User: What surface does this antibody Fv cover on its target, the YbaK/aminoacyl-tRNA synthetase-associated domain-containing protein from Weissella?

Target: MSLVAGTVVFTRGDQSFFLVTEQAPRARFYTVKMHKHKNETALGSLLTGFKSDLGLSIENLRLSELAVWHDASLQVGPISLFTFTPVNIEAIDFERLHAVGLAFMNARDVRELLKSVDMTAVAGFDEGKH

Starting design: VH: QVELVQSGAEVKKPGESLKISCKGSGYTSRFAAFGWVRQAPGKGLEWMGIIYLADGDIRYSPSFQGQVTISADKSISTAYLQWSSLKASDTAMYYCATREQGDYVLRYWGQGTLVTVSS VL: DIALTQPASVSGSPGQSITISCTGTSSINIEDLSVSWYQQHPGKAPKLMIYYDDERPSGVSNRFSGSKSGNTASLTISGLQAEDEADYYCSSFDDSDYKAVFGGGTKLTVL

Computed backbone of the complex, before any changes:
Amino acid sequence: MSLVAGTVVFTRGDQSFFLVTEQAPRARFYTVKMHKHKNETALGSLLTGFKSDLGLSIENLRLSELAVWHDASLQVGPISLFTFTPVNIEAIDFERLHAVGLAFMNARDVRELLKSVDMTAVAGFDEGKH
Amino acid sequence: QVELVQSGAEVKKPGESLKISCKGSGYTSRFAAFGWVRQAPGKGLEWMGIIYLADGDIRYSPSFQGQVTISADKSISTAYLQWSSLKASDTAMYYCATREQGDYVLRYWGQGTLVTVSS
Amino acid sequence: DIALTQPASVSGSPGQSITISCTGTSSINIEDLSVSWYQQHPGKAPKLMIYYDDERPSGVSNRFSGSKSGNTASLTISGLQAEDEADYYCSSFDDSDYKAVFGGGTKLTVL
Repeated sequence: MSLVAGTVVFTRGDQSFFLVTEQAPRARFYTVKMHKHKNETALGSLLTGFKSDLGLSIENLRLSELAVWHDASLQVGPISLFTFTPVNIEAIDFERLHAVGLAFMNARDVRELLKSVDMTAVAGFDEGKH
Repeated sequence: QVELVQSGAEVKKPGESLKISCKGSGYTSRFAAFGWVRQAPGKGLEWMGIIYLADGDIRYSPSFQGQVTISADKSISTAYLQWSSLKASDTAMYYCATREQGDYVLRYWGQGTLVTVSS
Repeated sequence: DIALTQPASVSGSPGQSITISCTGTSSINIEDLSVSWYQQHPGKAPKLMIYYDDERPSGVSNRFSGSKSGNTASLTISGLQAEDEADYYCSSFDDSDYKAVFGGGTKLTVL
């Protein structure tokens, strides 16, 4: 069974805020187990979880980046991390997210979590130029 | 550590209303949904429907659409199953079950509520 | 309705291995769906034994294993013990509608 992770990032002023779980001892990214479904991609599984588990409006999300999350405390190896930005920050129901155990945290409050993310592992390589 | 506790057994007559409950404890912020399953005496398990806690979406099995009402109060991690007019054929054990966020299986089950409907 | 076909009963002796099958009917093809298995002792709630075809929850003995080939899923219990005597149900979910279906159940007797 493979895991896939996701986060939502927005900027307010010069500060960035990341959607994370409010778990002790430290915040983590939201993860889903991939469905064994012939038409279900990693992104599709994550978006289904965003809607069903978190109540996020998929129409309000744009895929920004794909990264690799390395959590040394997990025994499952590297996890694909999909990063989204909201189209309209004002459409986010922050209280609903808090009720299901998630919150947006300032990047400086989750520095250790962000250090475990490797953007260069997936950055920019296209197989074959046209 | 997750536990689901259902309301007690009920003895009812045809035509009466009933609302039974299922209350979760332990890591309840991680609950994504509550499902309901019926088991008639000596019979197998039947899916009834599910309620998603984040947006309140409810999906009924076709066999139970219009026959029962599923609801939840997420502030107390409690799901409900409700009949407006019971029938003798509603005599069964009713289980609630929940799944956690990021997991699409009914992992934790309540102890069941026996509903007996007879004249 | 029963959407998944299971044998009504199976039996085995202590220490043997047994297999319980679960086959999709004309109303559902489980080849591309996730299958779960539940154990139910008399008077008790179902307990999750296998999910996503072959995964075990924490606390479930490795004597229990699941597999799926085509439209048929299998639960295998090795090293059969008296406490394994119970009813076993397969279940599958259609993820597009989040609709579960259950098999008719299999009574396991340990002789």

Reply: It covers a strand and loop carrying target K33, H35 and K36, a helix carrying S52, D53 and L54, and a helical patch around R96 and V100. All structures and binding outcomes here are computed from models, not measured. Numbering runs sequentially along each chain, without an antibody scheme. Each mutant is compared with the parent, meaning the best design so far.

User: VL D32 in CDR-L1 only grazes target H37 and K38. If the D32->A mutant were made, would it lose grip?

Reply: No, its predicted grip stays about the same. Alanine still brushes target K38, so this peripheral carboxylate probably contributes little. The parent stays.

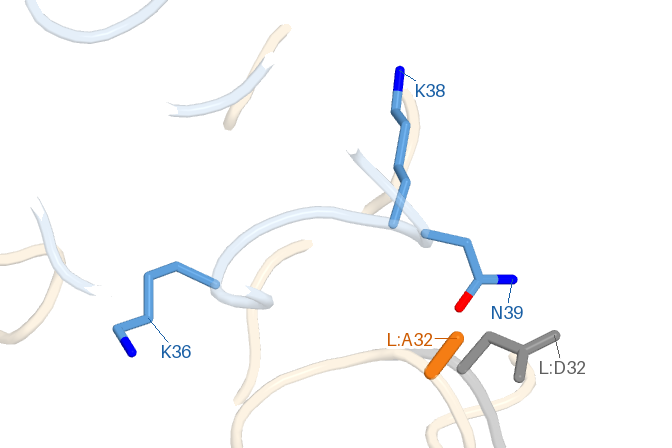
VL D32->A, with the old side chain gray, the new one orange, and target K36, K38 and N39 blue. In every panel, a dashed line is a polar contact in that particular model; the text goes by what most predictions agree on, which may be fewer bonds.

User: VH G102 in CDR-H3 hydrogen-bonds through its backbone to target D53 and the backbone of K33. True or false: G102->R makes a weaker binder.

Reply: True, it is predicted to be far weaker and is dropped. No reliable bound arrangement emerges. With the backbone so close to the target, there is probably no room for arginine.

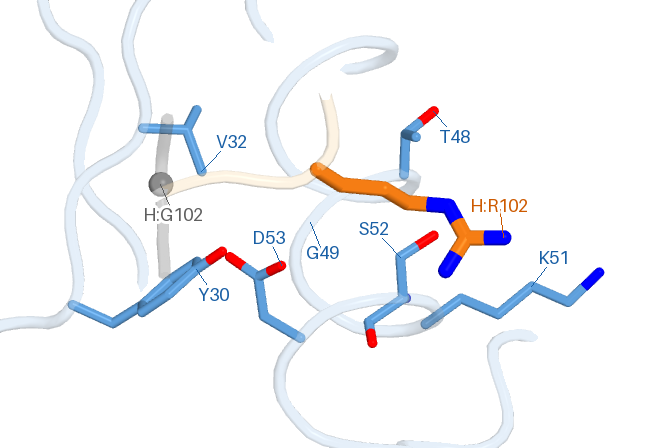
VH G102->R, laid onto the parent's pose, with target Y30, V32, S52 and D53.

User: VH R99 in CDR-H3 forms a salt bridge with target D53. After R99->K, does the Fv bind more or less avidly?

Reply: More avidly, the predictions suggest, and this mutant becomes the parent. Lysine keeps the same bridge, so the contacts alone don't explain the gain. Its compact amine may fit better than arginine's broad guanidinium.

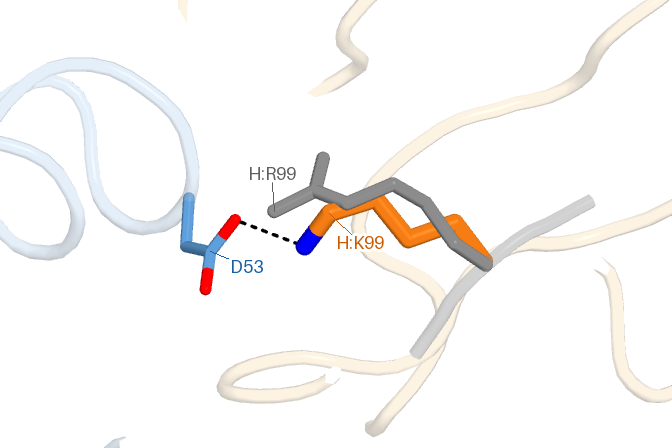
VH R99->K with target D53.

User: VH R107 in CDR-H3 sits near target K33, another positive charge. Suppose R107->Y were introduced. What would happen to binding?

Reply: Little change is expected, and the parent is kept. Tyrosine removes the charge but finds no lasting contact with the target, which suggests that any repulsion is minor.

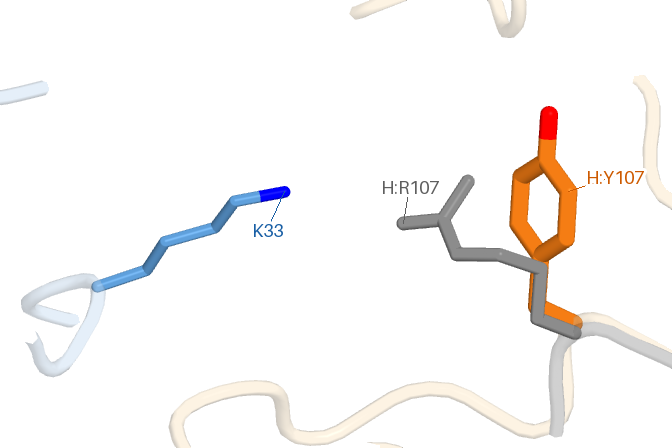
VH R107->Y with target K33.

User: VH A54 in CDR-H2 rests against target L54 and R96, and its backbone hydrogen-bonds to R96. Would the A54->Q mutant lose grip?

Reply: Yes, its modelled grip loosens, so alanine stays. Glutamine touches target D53, L54 and V100, keeps the backbone bond, and adds hydrogen bonds to the backbones of L54 and R96. Confining a flexible polar side chain and stripping away its water may cost more than these contacts repay.

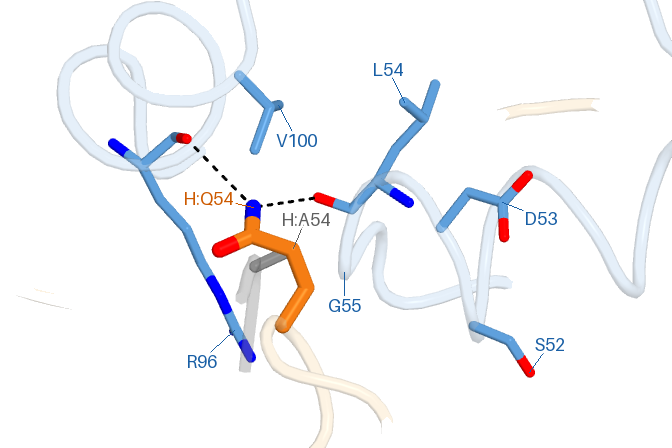
VH A54->Q with target D53, L54, R96 and V100.

User: VH Q101 in CDR-H3 lies against target D53 and hydrogen-bonds to the backbone of V100. True or false: Q101->L weakens binding.

Reply: False, predicted binding becomes far stronger, and this is the new parent. Leucine gives up the hydrogen bond and nestles against target D53 and V100. Nearby, VH A54 loses its bond to target R96 but meets V100, while VH D55 settles against target G55 and R96. This partly hydrophobic patch seems to suit a nonpolar side chain better than an amide.

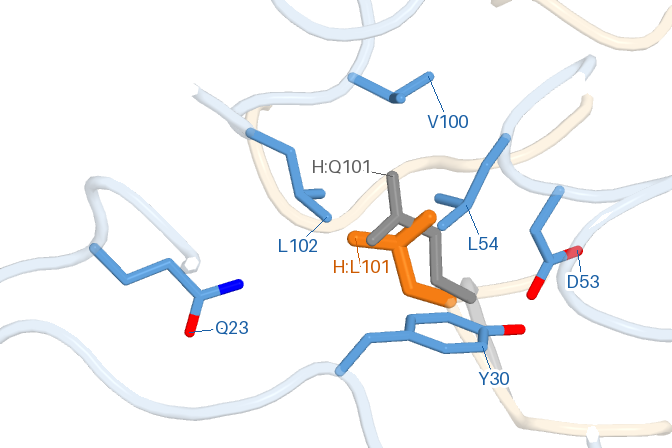
VH Q101->L with target Y30, D53, L54, V100 and L102.

User: VL Y52 in CDR-L2 leans on target M1 and K33. After Y52->D, is binding more or less avid?

Reply: Apparently neither; computed binding looks unchanged, and the parent stands. Aspartate forms a salt bridge with target K33 but leaves M1, and VL D54 loses its bridge to target K36. The gains and losses plausibly cancel.

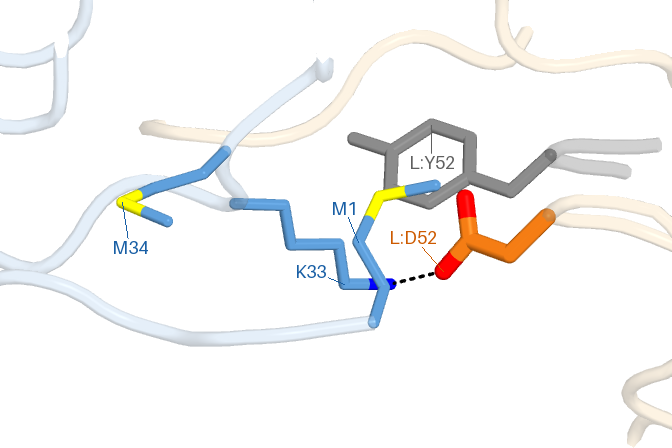
VL Y52->D with target M1, K33 and M34.

User: On the other chain, VH Y52 in CDR-H2 sits against target S52. Suppose Y52->W were introduced there. What would happen?

Reply: Binding is predicted to weaken greatly, so tyrosine stays. Tryptophan still meets target S52, but VH A54 parts from target V100, and VH D55 exchanges target G55 and R96 for a salt bridge with K51. The larger ring may push CDR-H2 out of position.

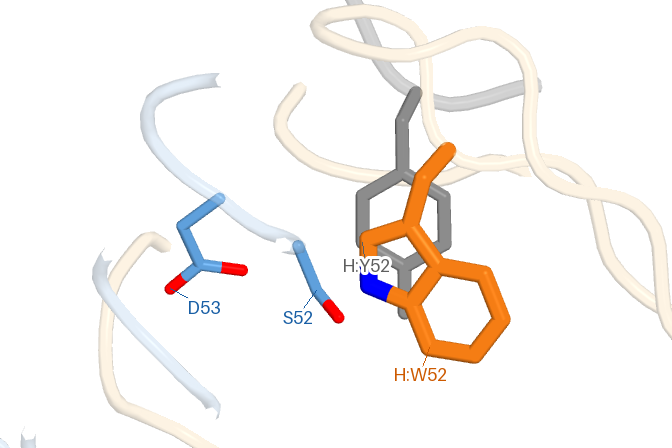
VH Y52->W with target S52 and D53.

User: VL Y98 in CDR-L3 also touches target S52. If the Y98->T mutant were made, would it lose grip?

Reply: No, its grip is predicted to tighten, and it becomes the parent. Threonine itself has no persistent target contact. Elsewhere, target K33 trades its salt bridge with VH D103 for one with VL E55, and its backbone gains a hydrogen bond from VL Y52. Removing the bulky ring may let VL seat better, though the link is indirect.

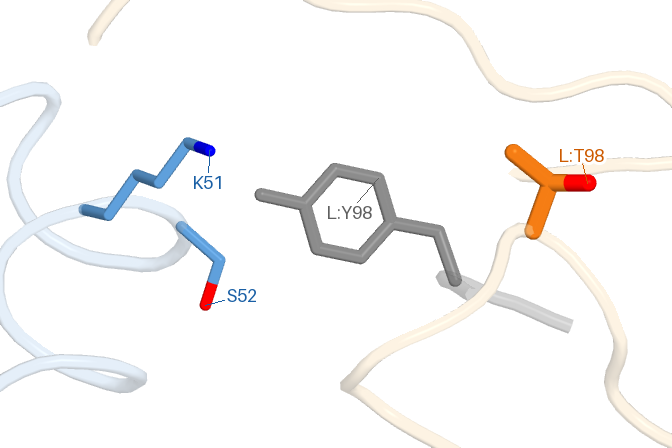
VL Y98->T with target K51 and S52.

User: VH E100 in CDR-H3 hardly reaches target D53. After E100->L, does the Fv bind more or less avidly?

Reply: Far less avidly, by prediction, so glutamate is retained. Leucine makes just as little contact, but target K33 returns to VH D103, losing its hydrogen bond with VL Y52 and its bridge with VL E55. VL S34 also loses a hydrogen bond to target H35. Glutamate may help organize the loops from within the antibody.

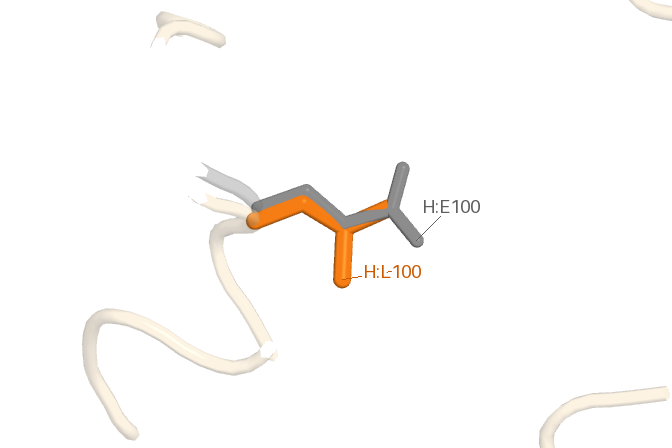
VH E100->L, with no target residue close enough to be drawn.

User: VH G102 still makes its backbone bonds to target K33 and D53. True or false: G102->I makes a weaker binder.

Reply: True, computed binding is far weaker, and the parent is unchanged. The model cannot place this mutant with confidence. As with arginine, crowding is a likely cause, and a branched side chain may also resist the backbone shape that glycine allows.

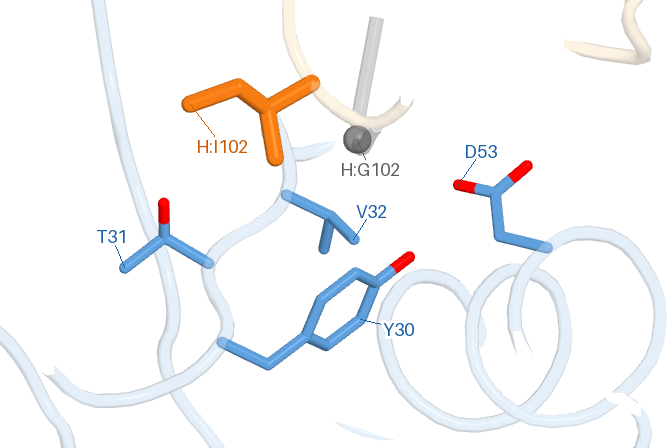
VH G102->I with target Y30, T31, V32 and D53.

User: In the current parent, VL D95 in CDR-L3 just skims target H35 and T48. Suppose D95->Y were introduced. How would binding respond?

Reply: It is expected to weaken sharply, so aspartate stays. Tyrosine gains no stable hold on the target. Meanwhile, VH A54 loses target V100, and VH D55 moves from target G55 and R96 to K51. This echoes VH Y52->W, suggesting that added bulk shifts how the whole Fv sits.

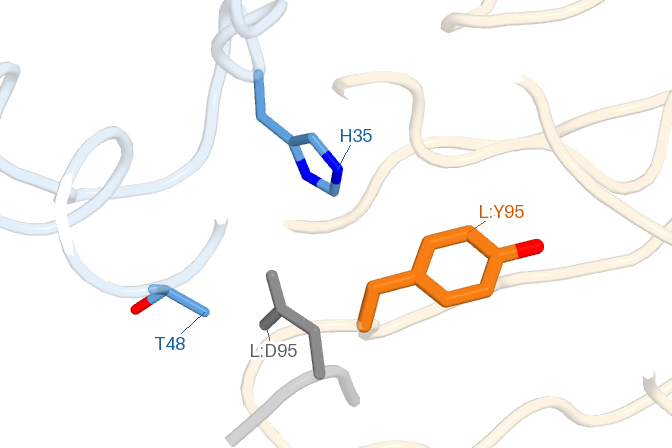
VL D95->Y with target H35 and T48.

User: VL Y52 now touches target M1 and K33 and hydrogen-bonds to the K33 backbone. Would a Y52->W mutant there lose grip?

Reply: Yes, its predicted grip loosens, and it is set aside. Tryptophan spreads across target M1, K33, M34 and H35 but lacks that hydrogen bond. VL S34 loses a bond to target H35, and VL E55 yields target K33 to VH D103. The wider contact apparently fails to make up for the disturbed polar network.

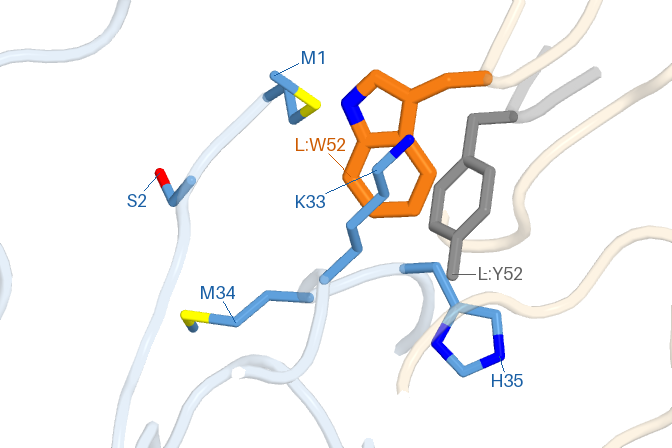
VL Y52->W with target M1, K33, M34 and H35.

User: Back at VH G102, with its backbone bonds to target K33 and D53, is binding more or less avid after G102->D?

Reply: Far less avid in the predictions, so glycine stays. There is no trustworthy pose to read contacts from. Repulsion from target D53 could contribute, but positive, nonpolar and negative replacements all fare badly, which points to space or backbone shape.

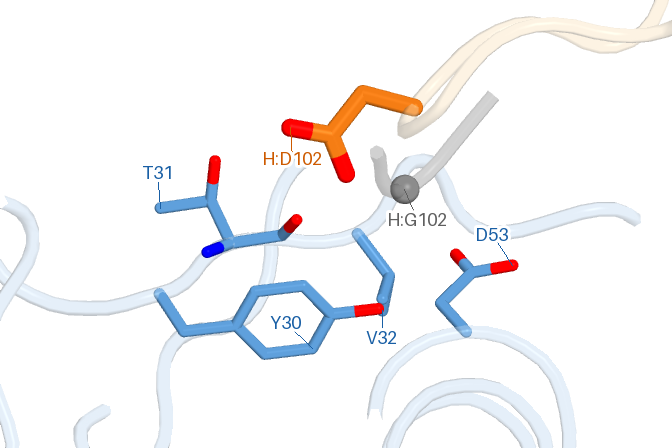
VH G102->D with target Y30, T31, V32 and D53.

User: Which design ranks best overall?

Reply: The one carrying VH R99->K + VH Q101->L + VL Y98->T. It is predicted to bind far better than the start, and its interface is modelled with confidence.

Final design: VH: QVELVQSGAEVKKPGESLKISCKGSGYTSRFAAFGWVRQAPGKGLEWMGIIYLADGDIRYSPSFQGQVTISADKSISTAYLQWSSLKASDTAMYYCATKELGDYVLRYWGQGTLVTVSS VL: DIALTQPASVSGSPGQSITISCTGTSSINIEDLSVSWYQQHPGKAPKLMIYYDDERPSGVSNRFSGSKSGNTASLTISGLQAEDEADYYCSSFDDSDTKAVFGGGTKLTVL

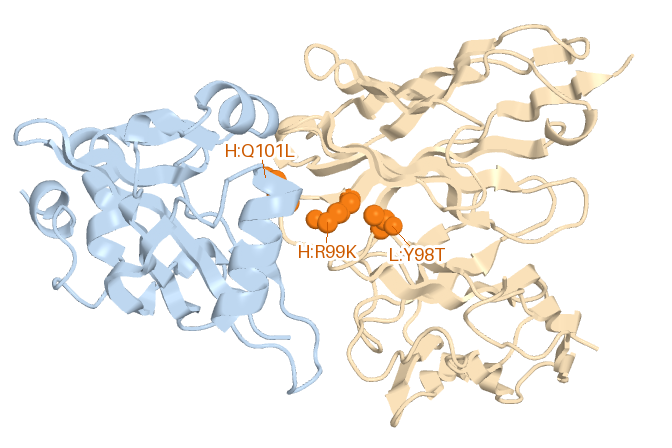
The final complex, with the target pale blue, the binder pale orange, and side chains that differ from the start as orange spheres.

User: What does this target want from a binder?

Reply: The predictions favor a CDR-H3 fitted closely around target D53. That means lysine at VH 99 for the salt bridge, nonpolar leucine at VH 101 against target Y30, D53 and V100, and glycine at VH 102 so that the backbone can bond to target K33 and D53. Beside this core, they favor tyrosine at VH 52 against target S52 and a small alanine at VH 54 against target L54, R96 and V100.

Along the target's strand and loop, the best model uses polar partners: VL Y52 and E55 for target K33, VL S34 for target H35, and VL D54 for target K36. Aspartate at VL 52 does about as well in an earlier parent, and the smaller threonine is preferred to tyrosine at VL 98.

The predictions argue against a side chain at VH 102, tryptophan at position 52 of either chain, and glutamine at VH 54, even where contacts multiply. They also favor keeping the acidic VH E100 and VL D95 over the bulky, less polar replacements tried, although both scarcely touch the target.